User: The target is a transcriptional repressor from Micrococcales, possibly a single domain of it.

Target sequence: MTIRRTTWQKTAVFEALSQDNIFVSAQELHQKLLFGGQKLGLTTVYRALTDLVEAGQADVLAGEDNEMRYRVCSNEHHHHLICRKCGNAVEFDLDGFEAEVSALAVKHGYKDVAHSIELFGICEKCGMSA

Starting minibinder sequence: QRFFEQRNPLIERLGNLLIFRSRRGRVMEFFFDRDGNVWVTLPNGRTFRFTYEQAERLLRLLLAAQ

Predicted starting complex, target first:
């Protein structure tokens, strides 16, 4: 067995984070891990999440009240509208914009162009409680 | 904030742009606008808006993980 202590902790955090396609806080993820029987401290969860963000395997964004929220990076090329309060994500496409971006790339001779657009707001459910 | 003015070998500053380069060679960019936002570009190329406090917390976590 060559698995090191930090490797199993990062794997556990990655797997727990991957179970839902929403942005979650480190505290929420920590509680999920504890309920699943994993003995990880909150500081360890933060470090694992930071390692995942550094490695390009997770996104991080600002939540309410200085809370950071994390999600595993999707390999899909779809765009998301994300609730800053609950992390709910709605997939959407930008009709005309996608065509304009593609045309711009062709006009300038660029190949293998990629982009990513994430919109942030407050979903109807979270807005009704405000 | 004075935290962002501290010298660190993993951090390069270019005006309102702060560049973090991890020991593994990953880059994250922190752009400080006039309105008090910090626009953080992650290694995957995505950019998110942070407050100064949130950006400081993220950078502290990044430095501690090195």
């Amino acid at each position: 067995m060559t698995i090191r202590r930090t490797t199993w902790q990062k794997t556990a955090v990655f797997e727990a984070l991957s179970q839902d396609n929403i942005f979650v806080s480190a505290q929420e993820l920590h509680q999920k891990l504890l309920f699943g029987g994993q003995k990880l401290g909150l500081t360890t969860v933060y470090r694992a999440l930071t390692d995942l963000v550094e490695a390009g395997q997770a996104d991080v964004l600002a939540g309410e009240d200085n809370e950071m929220r994390y999600r595993v990076c999707s390999n899909e090329h779809h765009h998301h509208l994300i609730c800053r309060k609950c992390g709910n994500a709605v997939e959407f496409d930008l009709d005309g914009f996608e065509a304009e971006v593609s045309a711009l790339a062709v006009k300038h001779g660029y190949k293998d162009v990629a982009h990513s657009i994430e919109l942030f707001g407050i979903c109807e459910k979270c807005g009704m409680s405000a | 904030q004075r935290f962002f003015e501290q010298r660190n070998p993993l951090i390069e500053r270019l005006g309102n742009l702060l560049i973090f380069r991890s020991r593994r060679g990953r880059v994250m960019e922190f752009f400080f606008d006039r309105d008090g936002n910090v626009w953080v570009t992650l290694p995957n190329g995505r950019t998110f808006r942070f407050t100064y406090e949130q950006a400081e917390r993220l950078l502290r976590l990044l430095l501690a993980a090195q």

All structures and binding effects here are computed predictions, not experimental findings.

Does E53N leave the affinity of the binder intact?

Model: Yes, predicted affinity is essentially intact. Binder E53 sits on the helix and only grazes target N66, and the shorter, neutral asparagine finds no lasting partner. Elsewhere, binder P43 gains a contact with target V53, while binder F48 loses one with target F120. The charge at position 53 seems to matter little, and the starting design remains the running best.

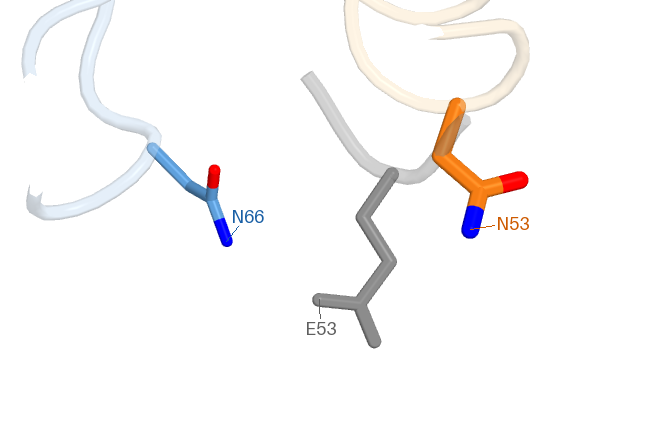
E53N beside target N66, with the old side chain in gray, the new one in orange and the target in blue. Throughout, dashed lines are the polar contacts of just the one model drawn; the text goes by what most predictions agree on, which may be fewer bonds.

User: Is complex formation with the target favoured or disfavoured by W39Y?

Model: Favoured, according to the prediction. Neither tryptophan nor tyrosine at this strand position keeps in contact with the target. Binder R57 gains a salt bridge to target E67, while binder Q54 loses its hydrogen bond to the backbone of target G63. The smaller ring may act indirectly, through the binder's own packing. W39Y is carried forward in the running best.

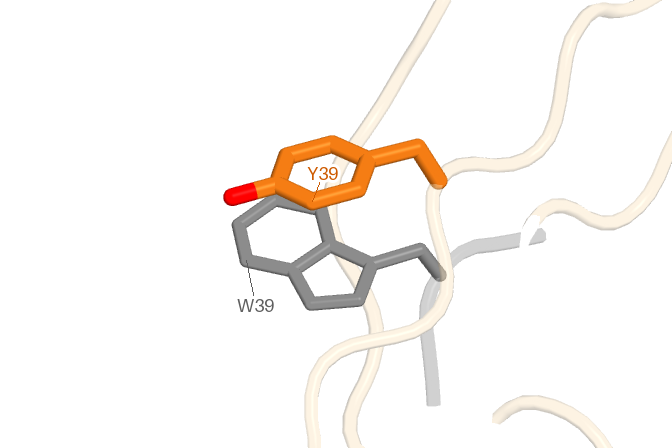
W39Y, with no target residue near enough to draw.

User: What's the likely effect of L58M?

Model: Likely a large loss in binding. Binder L58 reaches from the helix to rest against target V60 and M68, and with methionine there is no reliable model of the complex. Both side chains are hydrophobic, so the site probably needs leucine's compact, branched shape more than a longer, flexible chain. The running best keeps L58.

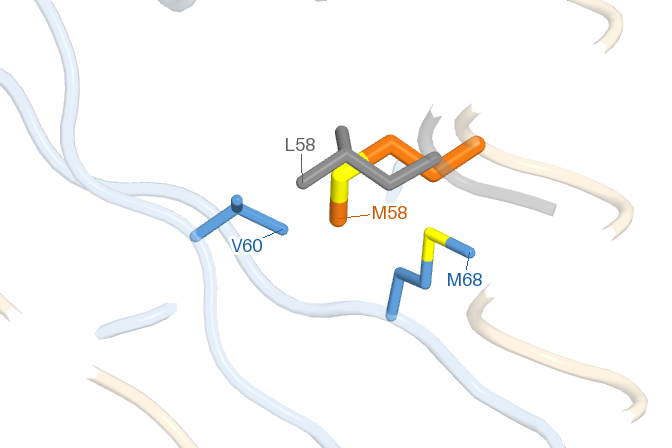
L58M with target V60 and M68.

User: Does Q54Y leave affinity intact?

Model: Yes, modelled affinity is about the same. Binder Q54, on the helix, lies against target A62 and hydrogen-bonds to target N66. Tyrosine touches both and forms hydrogen bonds to the target backbone at G63, N66 and E67. However, binder F50 loses contact with target M68, and binder A65 with target T50. Those losses may offset the local gains, and the substitution is not kept.

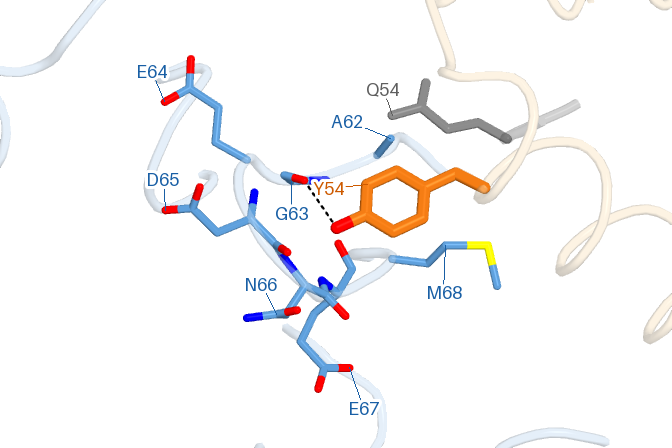
Q54Y alongside the target stretch from A62 to M68.

User: Is complex formation favoured or disfavoured by M28L/N44S?

Model: It is predicted to be favoured. Binder M28, on a strand, touches target V53, whereas leucine has no steady contact. Binder N44, in a loop, leans on target G56 and C73 and hydrogen-bonds to target D59; serine keeps just the hydrogen bond. Binder R46 now settles against target D59, though it also nears the positive target R71. Binder R57 loses its salt bridge to target E67, and binder A65 parts from target T50.

A smaller polar residue may let the loop sit more comfortably at target D59, but the substitutions arrive together, so neither can take the credit. Both join the running best.

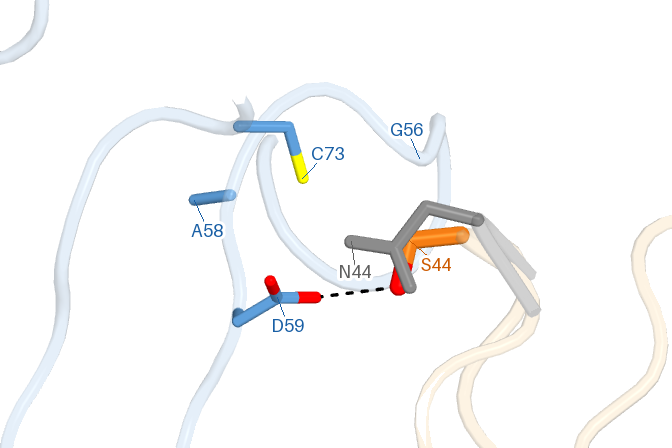
N44S with target G56, A58, D59 and C73.

User: What's the likely effect of R24Y/R46E?

Model: A large loss in binding is likely, and no dependable bound arrangement emerges. Binder R24, in a loop, only brushes target D51 and E54, but binder R46, on a strand, forms salt bridges with target D59 and E118. Glutamate would turn that attraction into repulsion. This is a plausible cause, although tyrosine at position 24 also removes a positive charge near acidic residues. Neither substitution is kept.

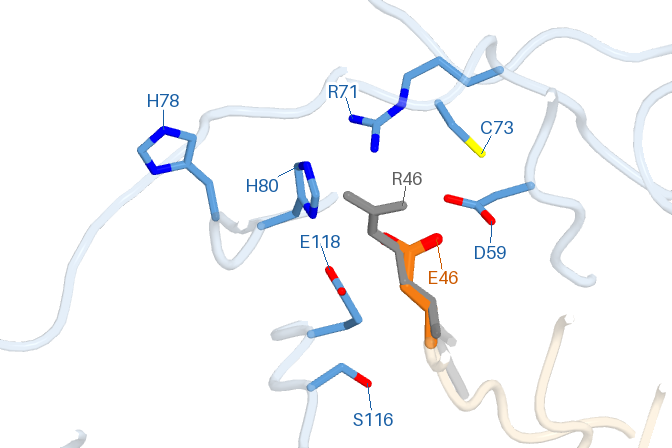
R46E laid onto the earlier design's pose, among target residues including D59, R71 and E118.

User: Does F50D leave the binder's affinity intact?

Model: No, predicted affinity drops sharply. Binder F50 extends from a strand over target V60, L61, A62 and M68, and the aspartate variant cannot be placed with confidence. Replacing the ring with a short, charged group probably removes hydrophobic packing and adds the cost of stripping water from a carboxylate. F50 stays.

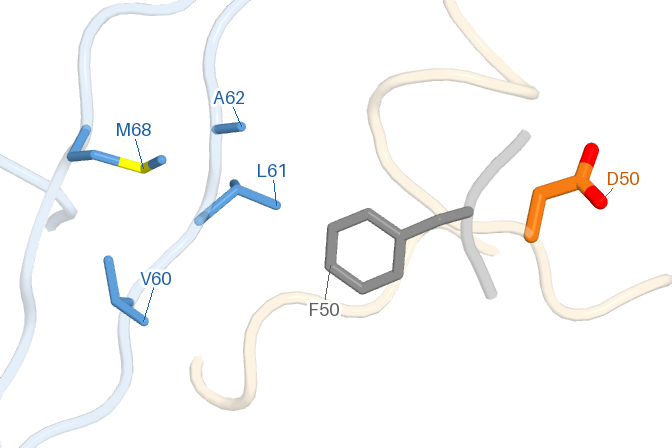
F50D facing target V60, L61, A62 and M68.

User: Is complex formation favoured or disfavoured by S22D/L61F?

Model: Strongly disfavoured in the prediction, which yields no trustworthy complex. Binder S22, in a loop, touches and hydrogen-bonds to target E54, so aspartate would set one negative charge against another. Binder L61, on the helix, rests on target Y46, where phenylalanine may be too bulky. Either or both could be responsible, and the running best is unchanged.

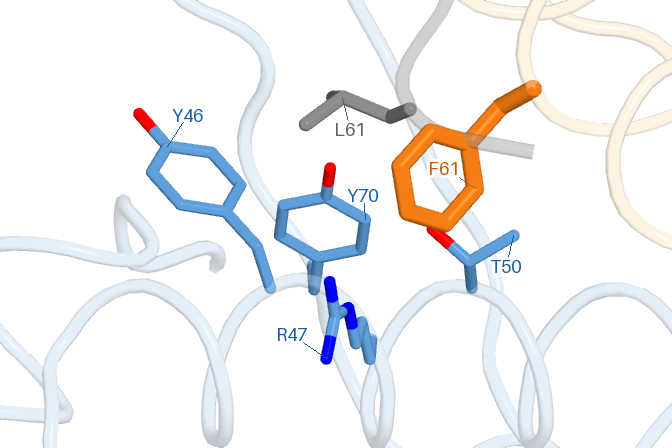
L61F with target Y46, R47, T50 and Y70.

User: What's the likely effect of Q66F?

Model: Likely a severe loss in binding. Q66, the binder's last residue, hydrogen-bonds to target E54. With phenylalanine, the binder's position on the target becomes uncertain. A nonpolar ring cannot replace the amide as a donor and presumably suits this acidic surface poorly, though one lost bond may not explain so large an effect. Q66 is retained.

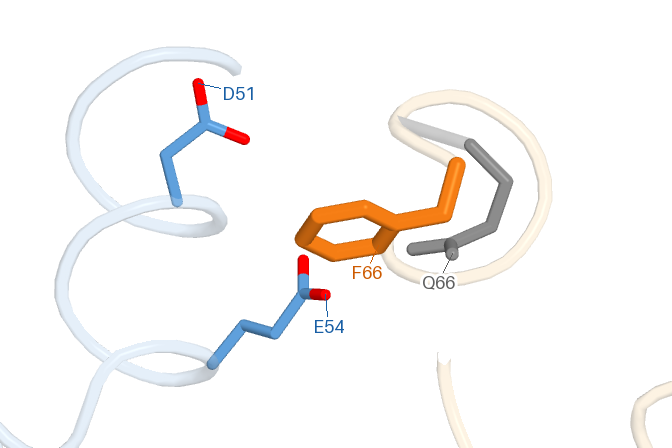
Q66F laid onto the earlier design's pose, near target D51 and E54.

User: Does R34D/S44N leave affinity intact?

Model: No, computed affinity drops. Binder position 34, in a loop, has no steady target contact with either residue. Restoring asparagine at binder position 44 keeps the hydrogen bond to target D59 and brings back contacts with target G56 and C73. Binder A65 regains target T50, but binder F50 loses target V60.

The result fits a preference for serine at position 44, despite its fewer contacts, although this pair alone cannot exclude an effect of R34D. The running best keeps R34 and S44.

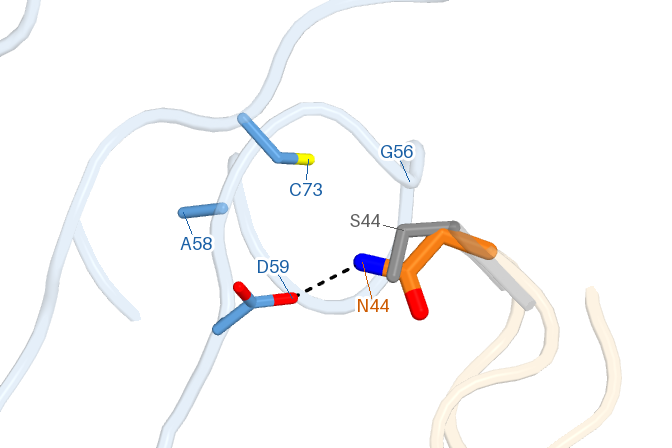
S44N with target G56, A58, D59 and C73.

User: Is complex formation favoured or disfavoured by F48R/L61Q?

Model: It is modelled as heavily disfavoured. Binder F48, on a strand, spans target F23, D59, L61, E118 and F120; of these, arginine keeps only L61 and E118. At binder position 61, leucine's contact with target Y46 gives way to a glutamine contact with target T50.

The changes spread: binder L42 loses target D59, binder L58 loses target V60, and binder Q54 shifts from target A62 to M68. Making both hydrophobic residues polar appears to loosen the central packing, though their shares cannot be separated. Neither is carried forward.

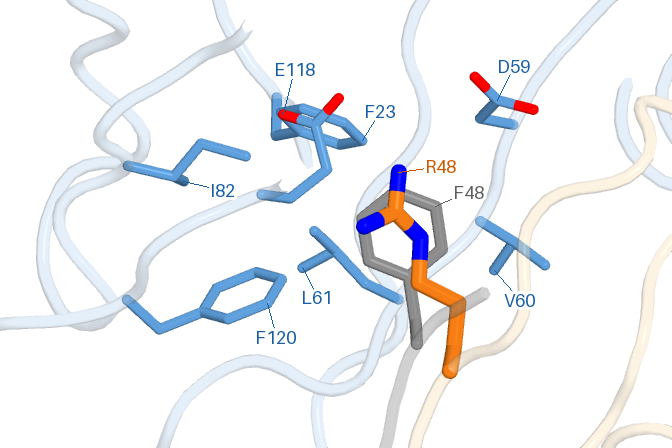
F48R among target residues including F23, D59, L61, E118 and F120.

User: What's the likely effect of V27D?

Model: Likely a gain in binding. Neither valine nor aspartate at this loop position holds a target contact, but the neighbouring binder R26 exchanges its packing against target E54 and A55 for a backbone-to-backbone hydrogen bond with E54. Binder L62 also reaches target E54 and binder A65 reaches target T50, while binder F50 loses target V60. Aspartate may encourage a loop shape that better fits the target helix. V27D enters the running best.

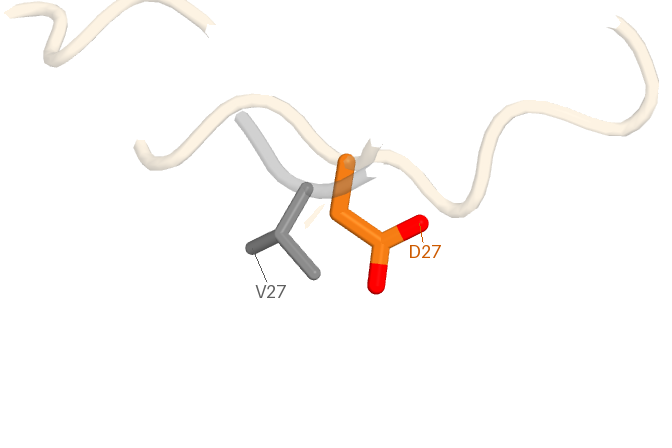
V27D, with no target residue close enough to show.

User: Does E29R/Q54V leave the binder's affinity intact?

Model: No, predicted affinity actually increases. Binder position 29, on a strand, has no steady target contact before or after. On the helix, binder V54 gives up glutamine's hydrogen bond to target N66 but nestles against target A62, N66 and M68. Binder R24 gains a salt bridge to target E54, binder F50 recovers target V60, and the backbone of binder A64 hydrogen-bonds to target R47. In exchange, binder S22 and R46 lose packing against target E54 and D59 respectively, and binder R26 loses its bond to the backbone of target A55.

A compact nonpolar residue may suit this edge of the hydrophobic patch, and E29R may help the overall charge match. Neither is tested alone, and both go into the running best.

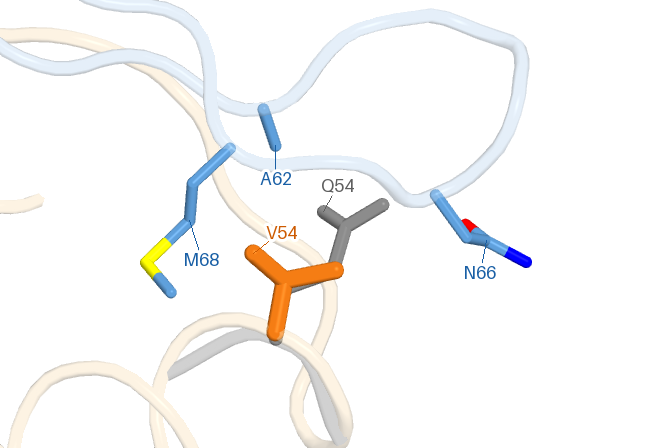
Q54V with target A62, N66 and M68, the old binder laid onto the new pose.

User: Is complex formation favoured or disfavoured by Q6E?

Model: Neither; predicted formation is about the same. Binder position 6 lies in a loop and engages the target with neither side chain. Contacts reshuffle around target E54, where binder S22 and R26 gain packing, binder L62 loses it, and R26 trades its backbone bond for a bond to target A55. Binder A64 also loses its bond to target R47. These shifts seem to balance, and Q6E is left out.

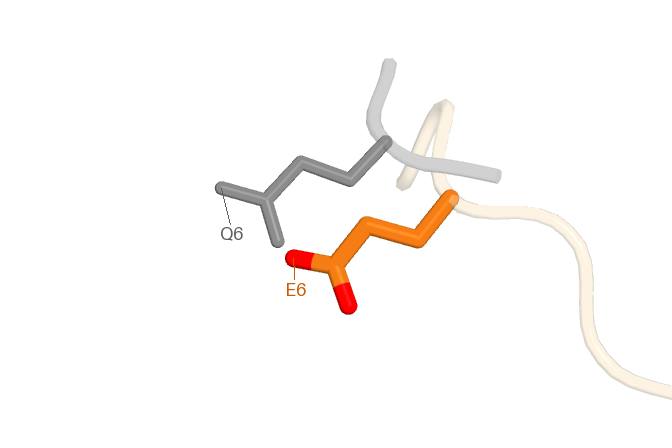
Q6E, with no target residue within drawing range.

User: What's the likely effect of L42F?

Model: Likely a major loss in binding. Binder L42, on a strand, fits against target D59 and V60, and phenylalanine leaves no convincing model of the complex. The space beside the target strand is probably too tight for a rigid ring, even though the residue stays hydrophobic. The running best keeps L42.

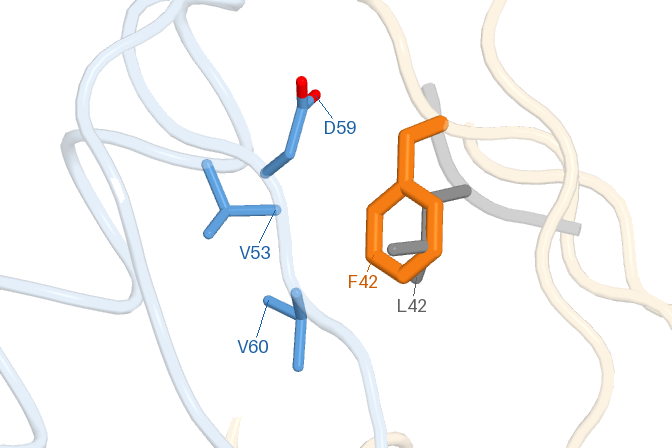
L42F with target V53, D59 and V60.

User: Does R7D/R34D leave affinity intact?

Model: Yes, affinity is expected to be intact. Both binder positions are in loops, without steady target contacts as arginine or aspartate. Only the hydrogen bond from binder A64 to target R47 disappears. Tolerance of R34D here suggests that S44N is the likelier cause of the drop with R34D/S44N, although the surrounding sequence differs. The running best stays as it is.

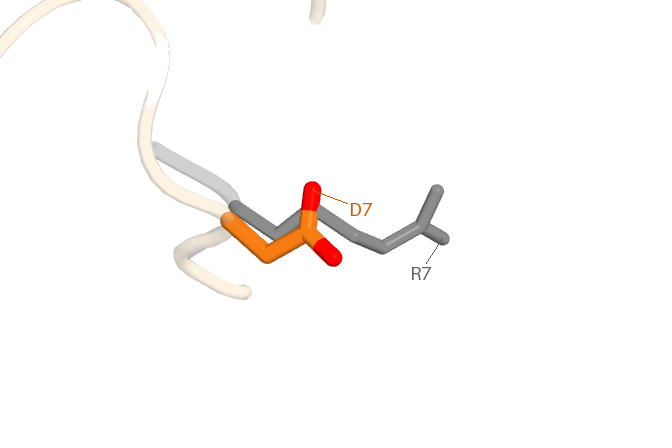
R7D, with the old binder laid onto the new pose and no target residue near enough to draw.

User: Is complex formation favoured or disfavoured by R24E/L42V?

Model: Strongly disfavoured, as modelled, with no reliable placement of the binder. In the running best, binder R24 forms salt bridges with target D51 and E54, both of which would repel glutamate. Valine at binder position 42 may also be too short to reach target D59 and V60 as leucine does. Either could do the damage, and neither is kept.

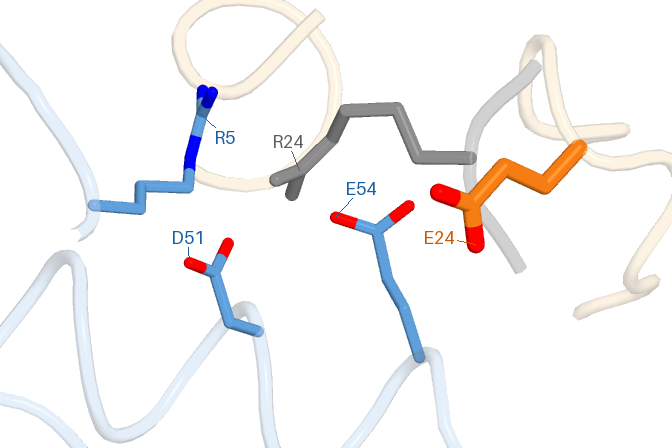
R24E laid onto the earlier design's pose, with target R5, D51 and E54.

User: What's the likely effect of L10A/R34D?

Model: Likely no real change in binding. Neither binder loop position has a lasting target contact before or after. The hydrogen bonds from binder A64 to target R47 and from binder Q66 to target E54 are lost at little apparent cost, which suggests that Q66F does more than remove a bond. The pair is not adopted.

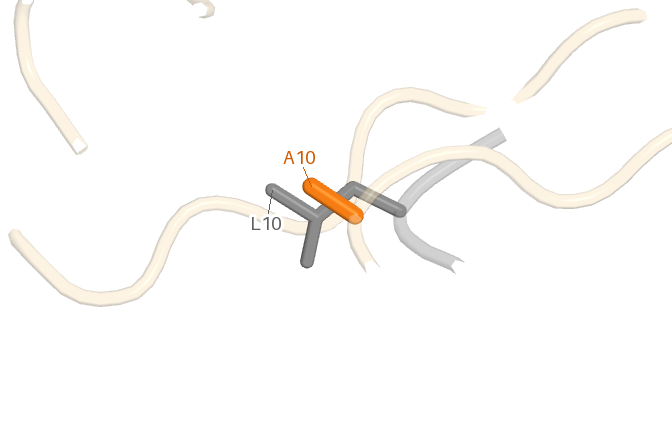
L10A, with no target residue close enough to appear.

User: Does T47A/F48M leave the binder's affinity intact?

Model: No, predicted affinity drops. Binder T47 only skims target F120, and alanine loses that touch. Next along the strand, binder F48 covers target F23, D59, L61 and F120, while methionine reaches only the last two. The bond from binder A64 to target R47 also goes. As with F48R, a flexible chain seems to cover this surface less well than a flat ring, although neither variant changes position 48 alone. Both substitutions are set aside.

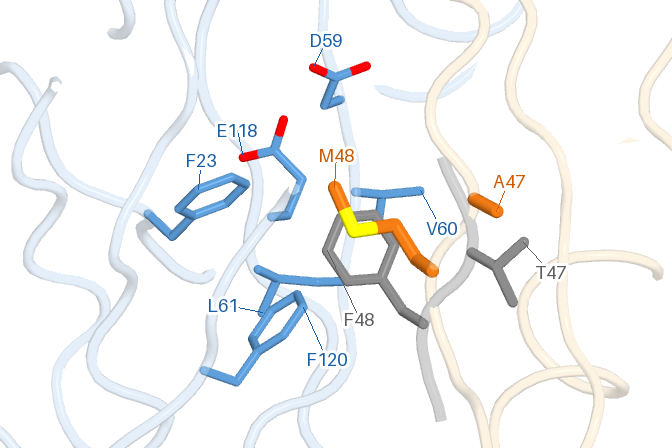
T47A/F48M with target F23, D59, V60, L61, E118 and F120.

User: Which design is best overall?

Model: The one carrying V27D/M28L/E29R/W39Y/N44S/Q54V. It is predicted to bind far better than the starting design, and its interface is modelled with confidence.

Final sequence: QRFFEQRNPLIERLGNLLIFRSRRGRDLRFFFDRDGNVYVTLPSGRTFRFTYEVAERLLRLLLAAQ

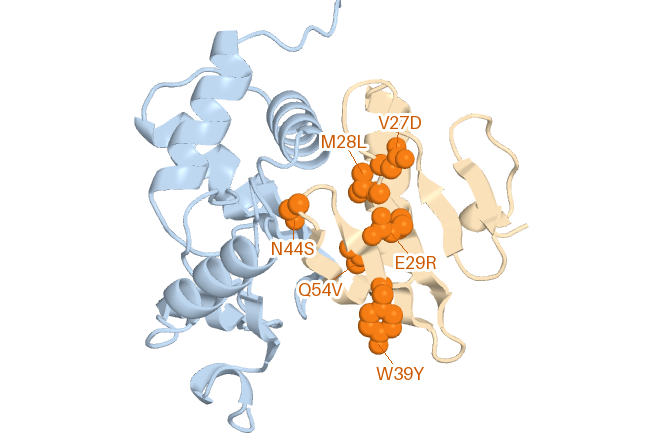
The whole final complex, with the target in pale blue, the binder in pale orange and side chains that differ from the start as orange spheres.

User: What does this target want from a binder?

Model: The predictions favour a closely fitted hydrophobic centre over target V60, L61, A62 and M68. That means aromatic rings at binder positions 48 and 50, with F48 also reaching target F23 and F120, and leucines at binder positions 42 and 58. Binder V54 fits the edge of this patch, and binder L61 and L62 extend the packing to target Y46 and T50.

Around that centre, they favour positive charges and hydrogen-bond donors facing the target's acids. Binder R46 pairs with target D59 and E118, and binder R24 with target D51 and E54. The small binder S44 bonds to target D59, while binder S22 and Q66 bond to target E54.

They argue against acidic residues at binder positions 22, 24 and 46, though each appears only in a paired substitution. They also disfavour charged or polar residues in the hydrophobic centre, phenylalanine at binder position 42 or 66, and even the mild-looking L58M. Positions without target contacts are more forgiving, and some, as with V27D and W39Y, improve predicted binding, presumably by adjusting how the contacting residues sit.